Substitutions in an antibody Fv against a CRM domain-containing protein

The target, a CRM domain-containing protein from Gammaproteobacteria: MAISNEQRKAYRAIGHQLNPIVTIASNGLTEGVIEELNRALDDHELIKIKVSVGDRELKKEVIAEVLKISKAELVQQIGNTALLIRRNPKAKPNLSNLKRL

The starting Fv, numbered sequentially along each chain: VH: QVQLVQSGAEVKKPGSSVKVSCKASGGSLKYKVISWVRQAPGQGLEWMGGILPYLDRANYAQKFQGRVTITADESTSTAYMELSSLRSEDTAVYYCARSNSPIIFLSGFDVWGQGTMVTVSS VL: QSVLTQPPSVSGAPGQRVTISCTGGNSNKGFRYGVHWYQQLPGAAPKLLIYGNKKRSSGVPDRFSGSQSGTSASLAITGLQADDEADYYCQSGDVKLKDMFFGGGTQLTVL

All structures and binding outcomes here were predicted by computation, and none was measured.

1. Heavy P102->V, in CDR-H3, was predicted to bind worse than the starting Fv. The proline had rested against target L29, I34, E65 and I69, a largely hydrophobic patch where a loop meets helical surface. With valine, the complex could not be modelled reliably, so its contacts are unknown. Valine is also nonpolar, but it branches next to the backbone and may have fitted the site poorly. The starting Fv remained the working design.

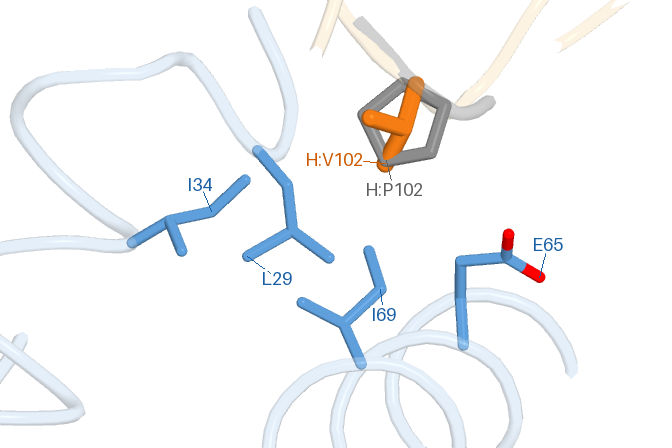
Heavy P102->V beside target L29, I34, E65 and I69, with the old side chain in gray, the new one in orange and target residues in blue. Dashes in these pictures mark polar contacts in a single prediction; the description keeps to bonds found in a majority of the models.

2. With heavy S101->N, also in CDR-H3, computed binding went up sharply. The serine had hydrogen-bonded to the backbone of target L29. Asparagine kept that bond, reached the backbone of target N27 as well, and lay against target G28 and L29, while heavy I103 gained packing on the same leucine. An amide can both donate and accept hydrogen bonds, and its extra reach probably suited the exposed backbone of this target loop. This candidate became the working design.

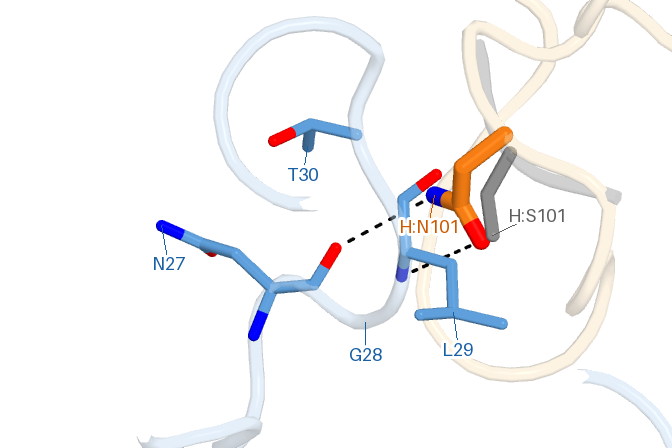
Heavy S101->N at the target loop of N27, G28, L29 and T30.

3. Heavy N101->E was far inferior to the working design by the score. In place of the asparagine's bonds to the backbone of target N27 and L29, there was no trustworthy pose to inspect. Glutamate is longer, is charged and normally cannot donate a side-chain hydrogen bond, any of which could be a liability against backbone carbonyls. Asparagine was kept.

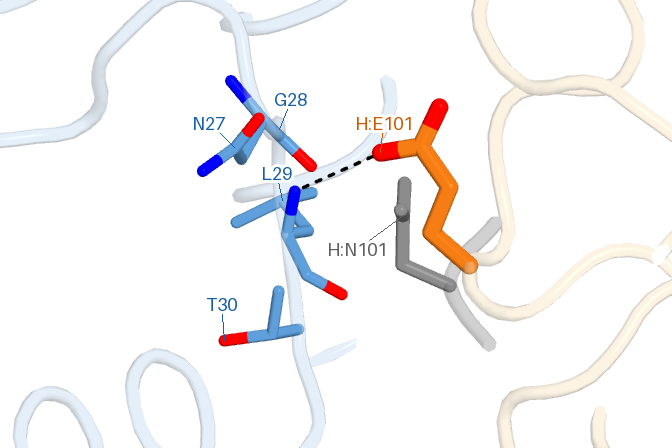
Heavy N101->E with target N27, G28, L29 and T30.

4. Computed binding went down steeply with heavy P102->Y. The tyrosine still touched target L29, I34 and I69, though not E65, and it made a main-chain hydrogen bond with target L29. Heavy Y31 also gained a hydrogen bond to target N38. However, heavy L106 came away from target S26, light Y33 from target D55, and light V95 from target L58. I would infer that making room for the large ring shifted the Fv and loosened the light-chain side of the interface. The substitution was dropped.

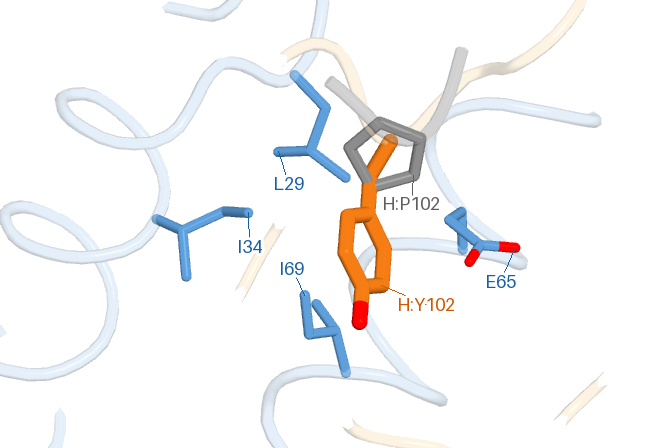
Heavy P102->Y among target L29, I34, E65 and I69.

5. This candidate combined heavy L55->I, N101->Y and L106->N with light K29->R, and it was predicted to bind much worse. No dependable pose emerged. Beforehand, heavy L55 had lain against target K68, heavy N101 had bonded to the loop backbone, and heavy L106 had covered target S26 and L58; light K29 had no lasting contact. Replacing the small amide with an aromatic ring is a reasonable suspect, as is setting a polar group against target L58, but their effects cannot be separated. None of the substitutions was kept.

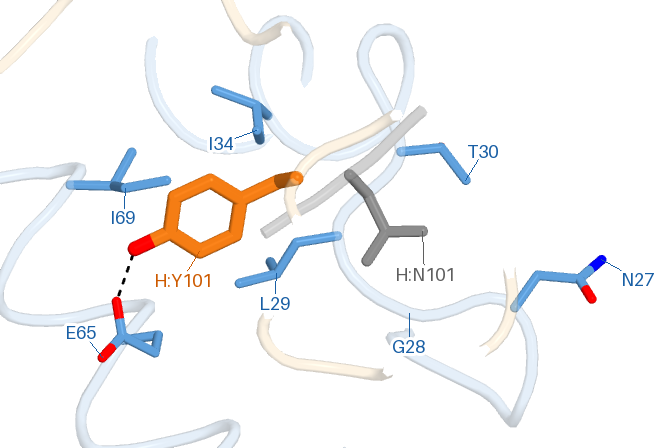
Heavy N101->Y near target N27, G28, L29 and T30, with I34, E65 and I69 also drawn.

6. Heavy P102->A was superior to the working design by the score. Alanine gave up the proline's packing on target L29, I34, E65 and I69, and heavy L106 lost touch with target S26, but a main-chain hydrogen bond formed between heavy A102 and target L29. Proline has no backbone NH to donate. That alone cannot be the explanation, since tyrosine made the same bond and valine also has an NH, yet both fared worse than proline. The likelier reading is that the site favors a free NH together with a very small side chain. The alanine was carried forward.

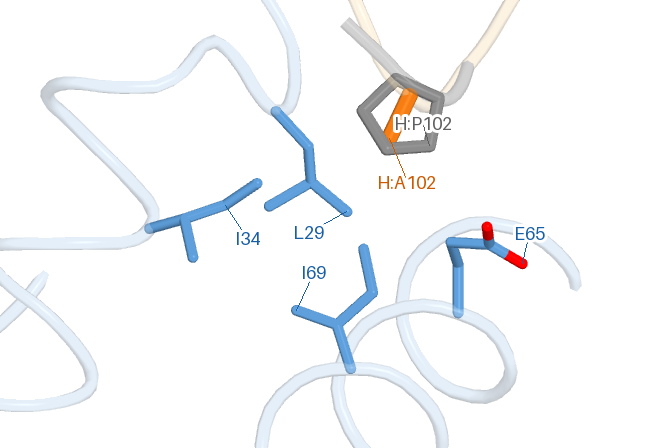
Heavy P102->A next to target L29, I34, E65 and I69.

7. Heavy V33->T, in CDR-H1, left computed binding about level. Neither residue made a persistent contact with the target, and the two have nearly the same shape. Heavy N101 lost its packing on target L29, at no evident cost. The working design stayed as it was.

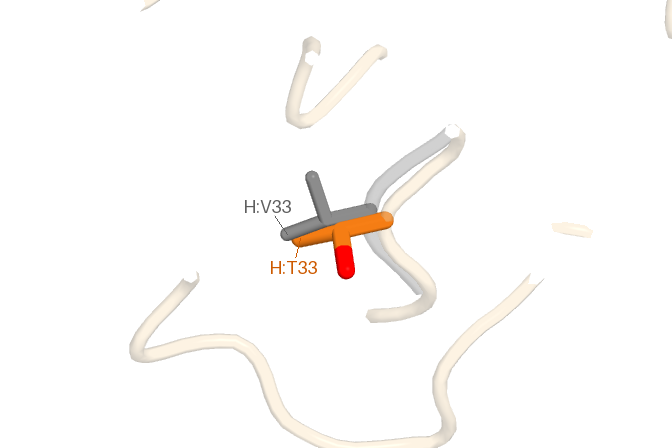
Heavy V33->T, with no target residue near enough to be drawn.

8. Heavy Y54->F, L55->E and L106->V, together with light Y33->L, were predicted to bind worse. Heavy F54 still met target I69, and heavy V106 still met target L58. Light L33 kept the tyrosine's packing on target D55 and L58 but could not hydrogen-bond to the aspartate. Heavy E55 lost the leucine's packing on target K68 and I69 and put a negative charge near target E65. Elsewhere, the salt bridge from heavy R57 to target E65 disappeared, along with the contact of heavy Y31 with target E31 and the bond from light K55 to target S26. Trading nonpolar packing for repulsion at heavy 55 is a plausible cause, though it was not tested alone. The set was discarded.

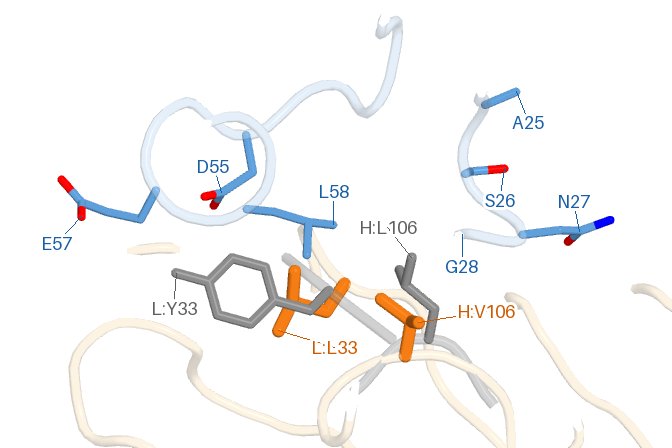
Light Y33->L and heavy L106->V near target S26, N27, G28, D55, E57 and L58.

9. With heavy S28->D, in CDR-H1, computed binding was essentially unchanged. The serine had made no stable contact, and the aspartate sat near the like charge of target E31. Any repulsion was apparently too weak to matter, perhaps because water screens charges at the rim of an interface. Serine was retained.

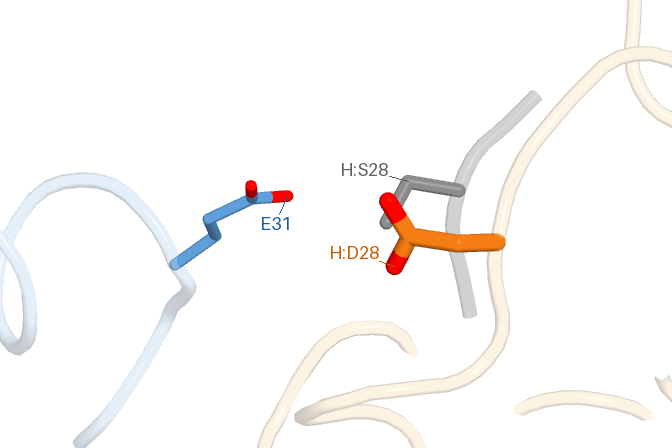
Heavy S28->D near target E31.

10. Heavy L52->F, in CDR-H2, was on a par with the working design by the score. Phenylalanine packed against target I69 as leucine had, so either hydrophobic side chain seemed to serve. Heavy Y31 lost contact with that isoleucine and light V95 with target E57, while heavy R57 moved away from the like charge of target K68. These shifts brought no net benefit, and the candidate was not adopted.

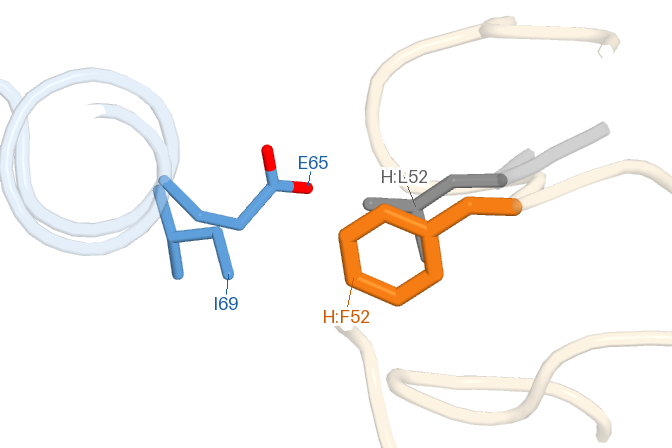
Heavy L52->F beside target E65 and I69.

11. Computed binding went down with heavy Y54->R, in CDR-H2. The tyrosine had leaned on target I69, whereas arginine found no consistent partner. Heavy N101 also lost its packing on target L29, and light K55 its hydrogen bond to target S26. A flexible, charged side chain was probably a poor replacement for a ring covering a hydrophobic residue. Tyrosine stayed.

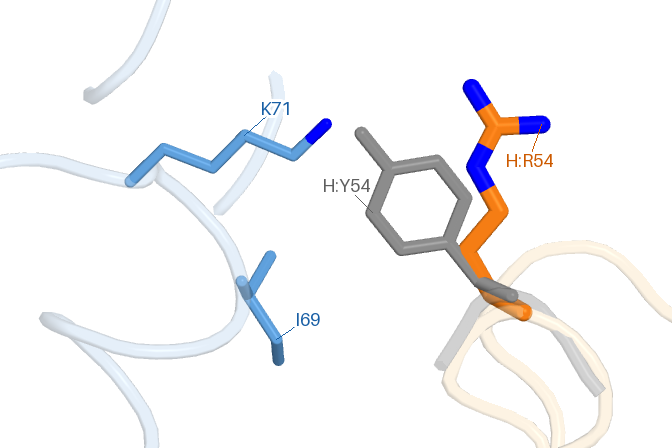
Heavy Y54->R with target I69 and K71.

12. Heavy V33->T, L52->F and R57->E, along with light G30->L, were predicted to bind better. Heavy R57, in CDR-H2, had formed a salt bridge with target E65 while sitting near the like charge of target K68. Glutamate reversed the arrangement, pairing with the lysine and lying near E65. Heavy F52 packed on target I69, and neither heavy T33 nor light L30 settled against the target. Heavy N100 gained a hydrogen bond to the backbone of target E31, while heavy N101 lost its packing on target L29 and light K55 its bond to target S26.

The substitutions at heavy 33 and 52 had each been neutral alone, which points toward the charge reversal, the light-chain leucine or a combined effect. Since one attraction and one repulsion were simply exchanged, the contacts do not settle the cause. All four substitutions entered the working design.

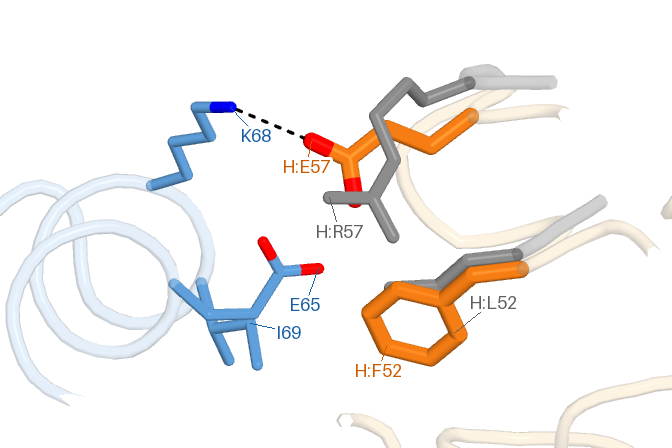
Heavy R57->E and L52->F facing target E65, K68 and I69.

13. Light Y33->F, in CDR-L1, made no appreciable difference to computed binding. The tyrosine had hydrogen-bonded to target D55 and packed on D55 and L58. Without the hydroxyl, the ring left the aspartate and lay against target S26 and L58. The hydrogen bond therefore seemed dispensable, at least with a ring still in place. The working design kept its tyrosine.

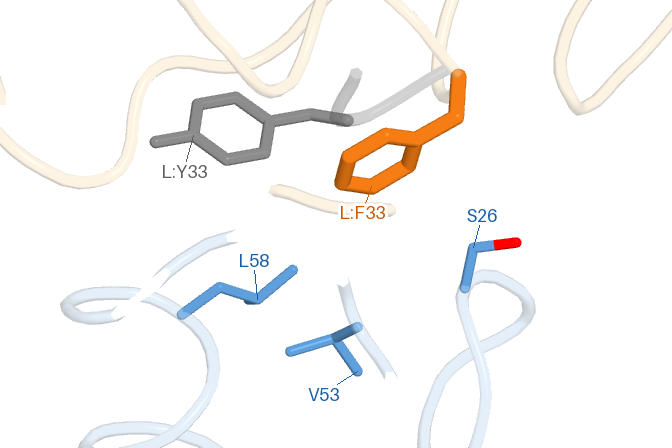
Light Y33->F near target S26, V53 and L58, with the old binder laid onto the new pose.

14. Heavy S28->K was predicted to bind about as well as the working design. Like serine, lysine made no sustained contact, and it formed no salt bridge with target E31. With both charges now tried, this position appeared to lie too far out to matter. The lysine was not kept.

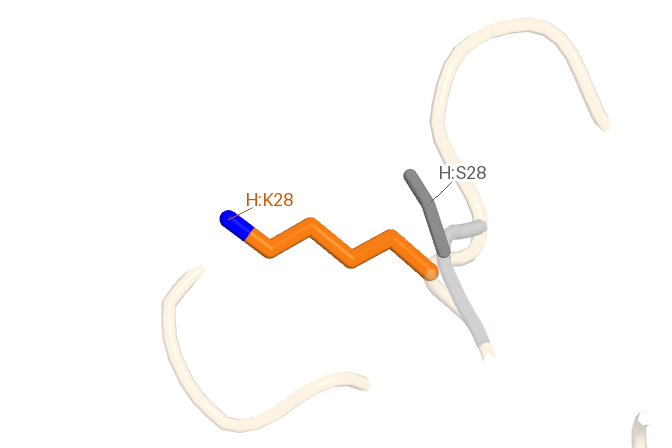
Heavy S28->K, with no target residue within drawing distance.

15. Computed binding held steady with heavy L55->I, in CDR-H2. Isoleucine packed on target K68 and I69 just as leucine had, suggesting that this helical surface accepts either aliphatic shape. It also made the isoleucine an unlikely culprit in candidate 5, although the background had changed since then. Leucine remained.

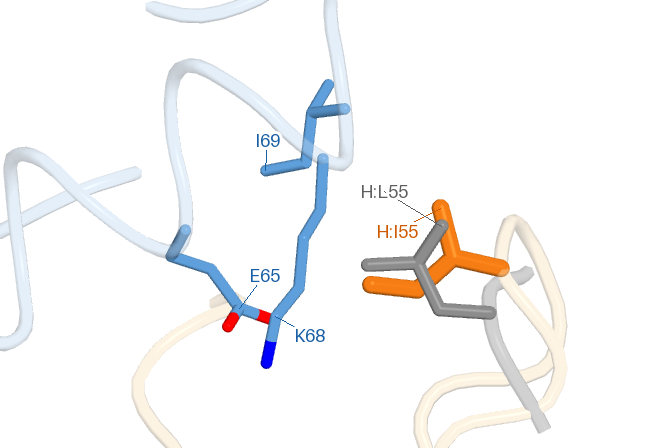
Heavy L55->I alongside target E65, K68 and I69.

16. Heavy Y31->N and F52->S, combined with light R32->E and V95->S, were far inferior by the score. The pose was too uncertain to assign contacts. In the working design, heavy Y31 had spanned target E31, I34 and I69 and hydrogen-bonded to N38, heavy F52 had covered target I69, and light V95 had rested on target E61. Light R32 had no regular partner. Stripping away so much nonpolar surface probably undermined the interface, and the new glutamate may have suited this acidic face poorly, but no single substitution can be blamed. The candidate was set aside.

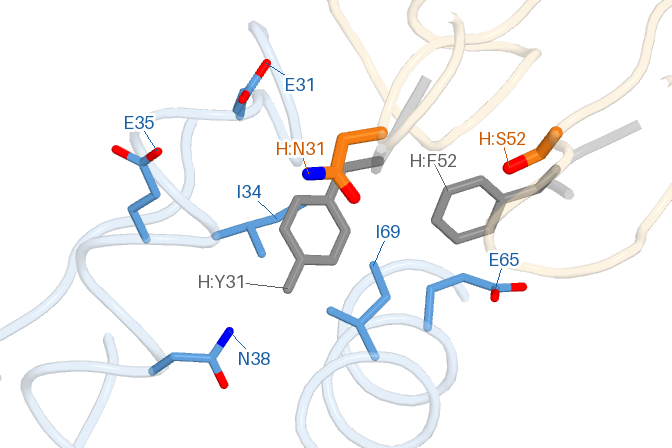
Heavy Y31->N and F52->S with target E31, I34, E35, N38, E65 and I69.

17. Heavy S28->N and F109->L, with light K29->I and Y33->F, left computed binding much the same. Neither heavy-chain position engaged the target before or after, and light I29 lost only the lysine's glancing contact with target D55. Light F33 shifted from the tyrosine's place on target D55 and L58 to target V53 and G54. Heavy I103 lost contact with target L29, and light V95 with target E61. As in candidate 13, this edge seemed able to accommodate the ring in different positions. Nothing was carried forward.

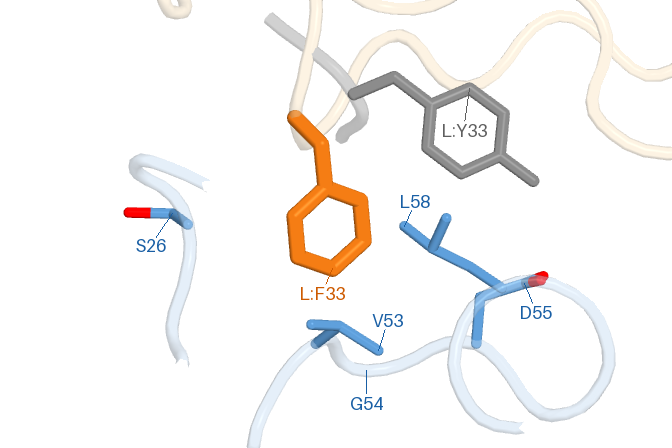
Light Y33->F near target S26, V53, G54, D55 and L58.

18. Light R32->N, in CDR-L1, was level with the working design by the score. The arginine had formed a salt bridge with target D55 in the starting complex, but it no longer held a contact in the working design, and asparagine made none either. There was apparently little to lose by removing the charge. The working design was unchanged.

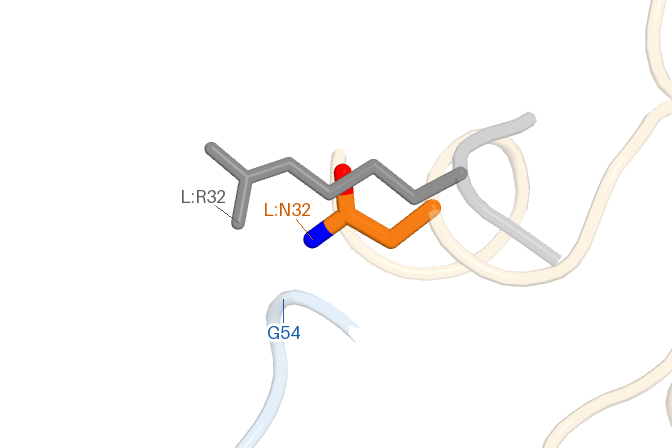
Light R32->N near target G54.

The best design overall was candidate 12, which carried heavy V33->T, L52->F, R57->E, S101->N and P102->A, plus light G30->L. Its interface was modelled with confidence, and it was predicted to bind far better than the starting Fv.

Its sequence: VH: QVQLVQSGAEVKKPGSSVKVSCKASGGSLKYKTISWVRQAPGQGLEWMGGIFPYLDEANYAQKFQGRVTITADESTSTAYMELSSLRSEDTAVYYCARSNNAIIFLSGFDVWGQGTMVTVSS VL: QSVLTQPPSVSGAPGQRVTISCTGGNSNKLFRYGVHWYQQLPGAAPKLLIYGNKKRSSGVPDRFSGSQSGTSASLAITGLQADDEADYYCQSGDVKLKDMFFGGGTQLTVL

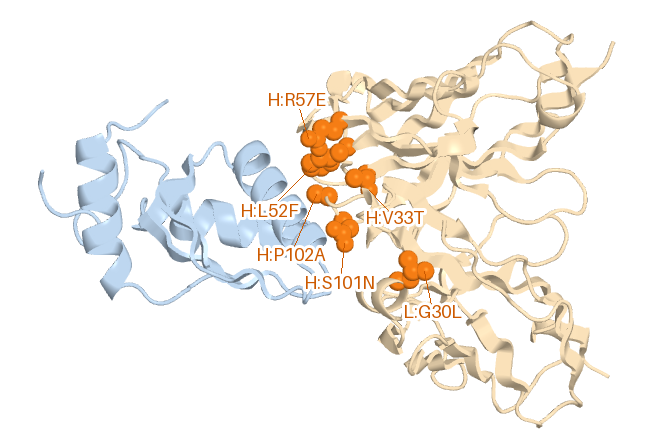
The whole final complex, with the target in pale blue, the binder in pale orange and the side chains that differ from the start as orange spheres.

The predictions favor, above all, a CDR-H3 that hydrogen-bonds to the backbone of the target loop around N27 and L29. Asparagine was the best residue tried at heavy 101, and alanine, small and with a free NH, was the best at heavy 102. Glutamate at 101 and valine or tyrosine at 102 are the choices to avoid. Beside them, heavy N100 bonded to the backbone of target E31, heavy I103 packed on target L29, E61, V62 and E65, and heavy L106 covered target L58, although those positions were never varied alone.

The predictions also favor nonpolar cover over target I34 and I69, supplied by aromatic rings at heavy 31 and 54, leucine or phenylalanine at heavy 52, and leucine or isoleucine at heavy 55. Every candidate that put a charged or small polar residue into this cluster lowered computed binding, though only heavy Y54->R did so in isolation. Charge fitted better at the margins, where heavy K32 paired with target E31 and heavy E57 with target K68, the latter favored only as part of a combination. On the light chain, either tyrosine or phenylalanine served at 33, while K55 bonded to target N27 and V95 rested on target E61. The substitutions tried alone at heavy 28, heavy 33 and light 32 offered no predicted gain.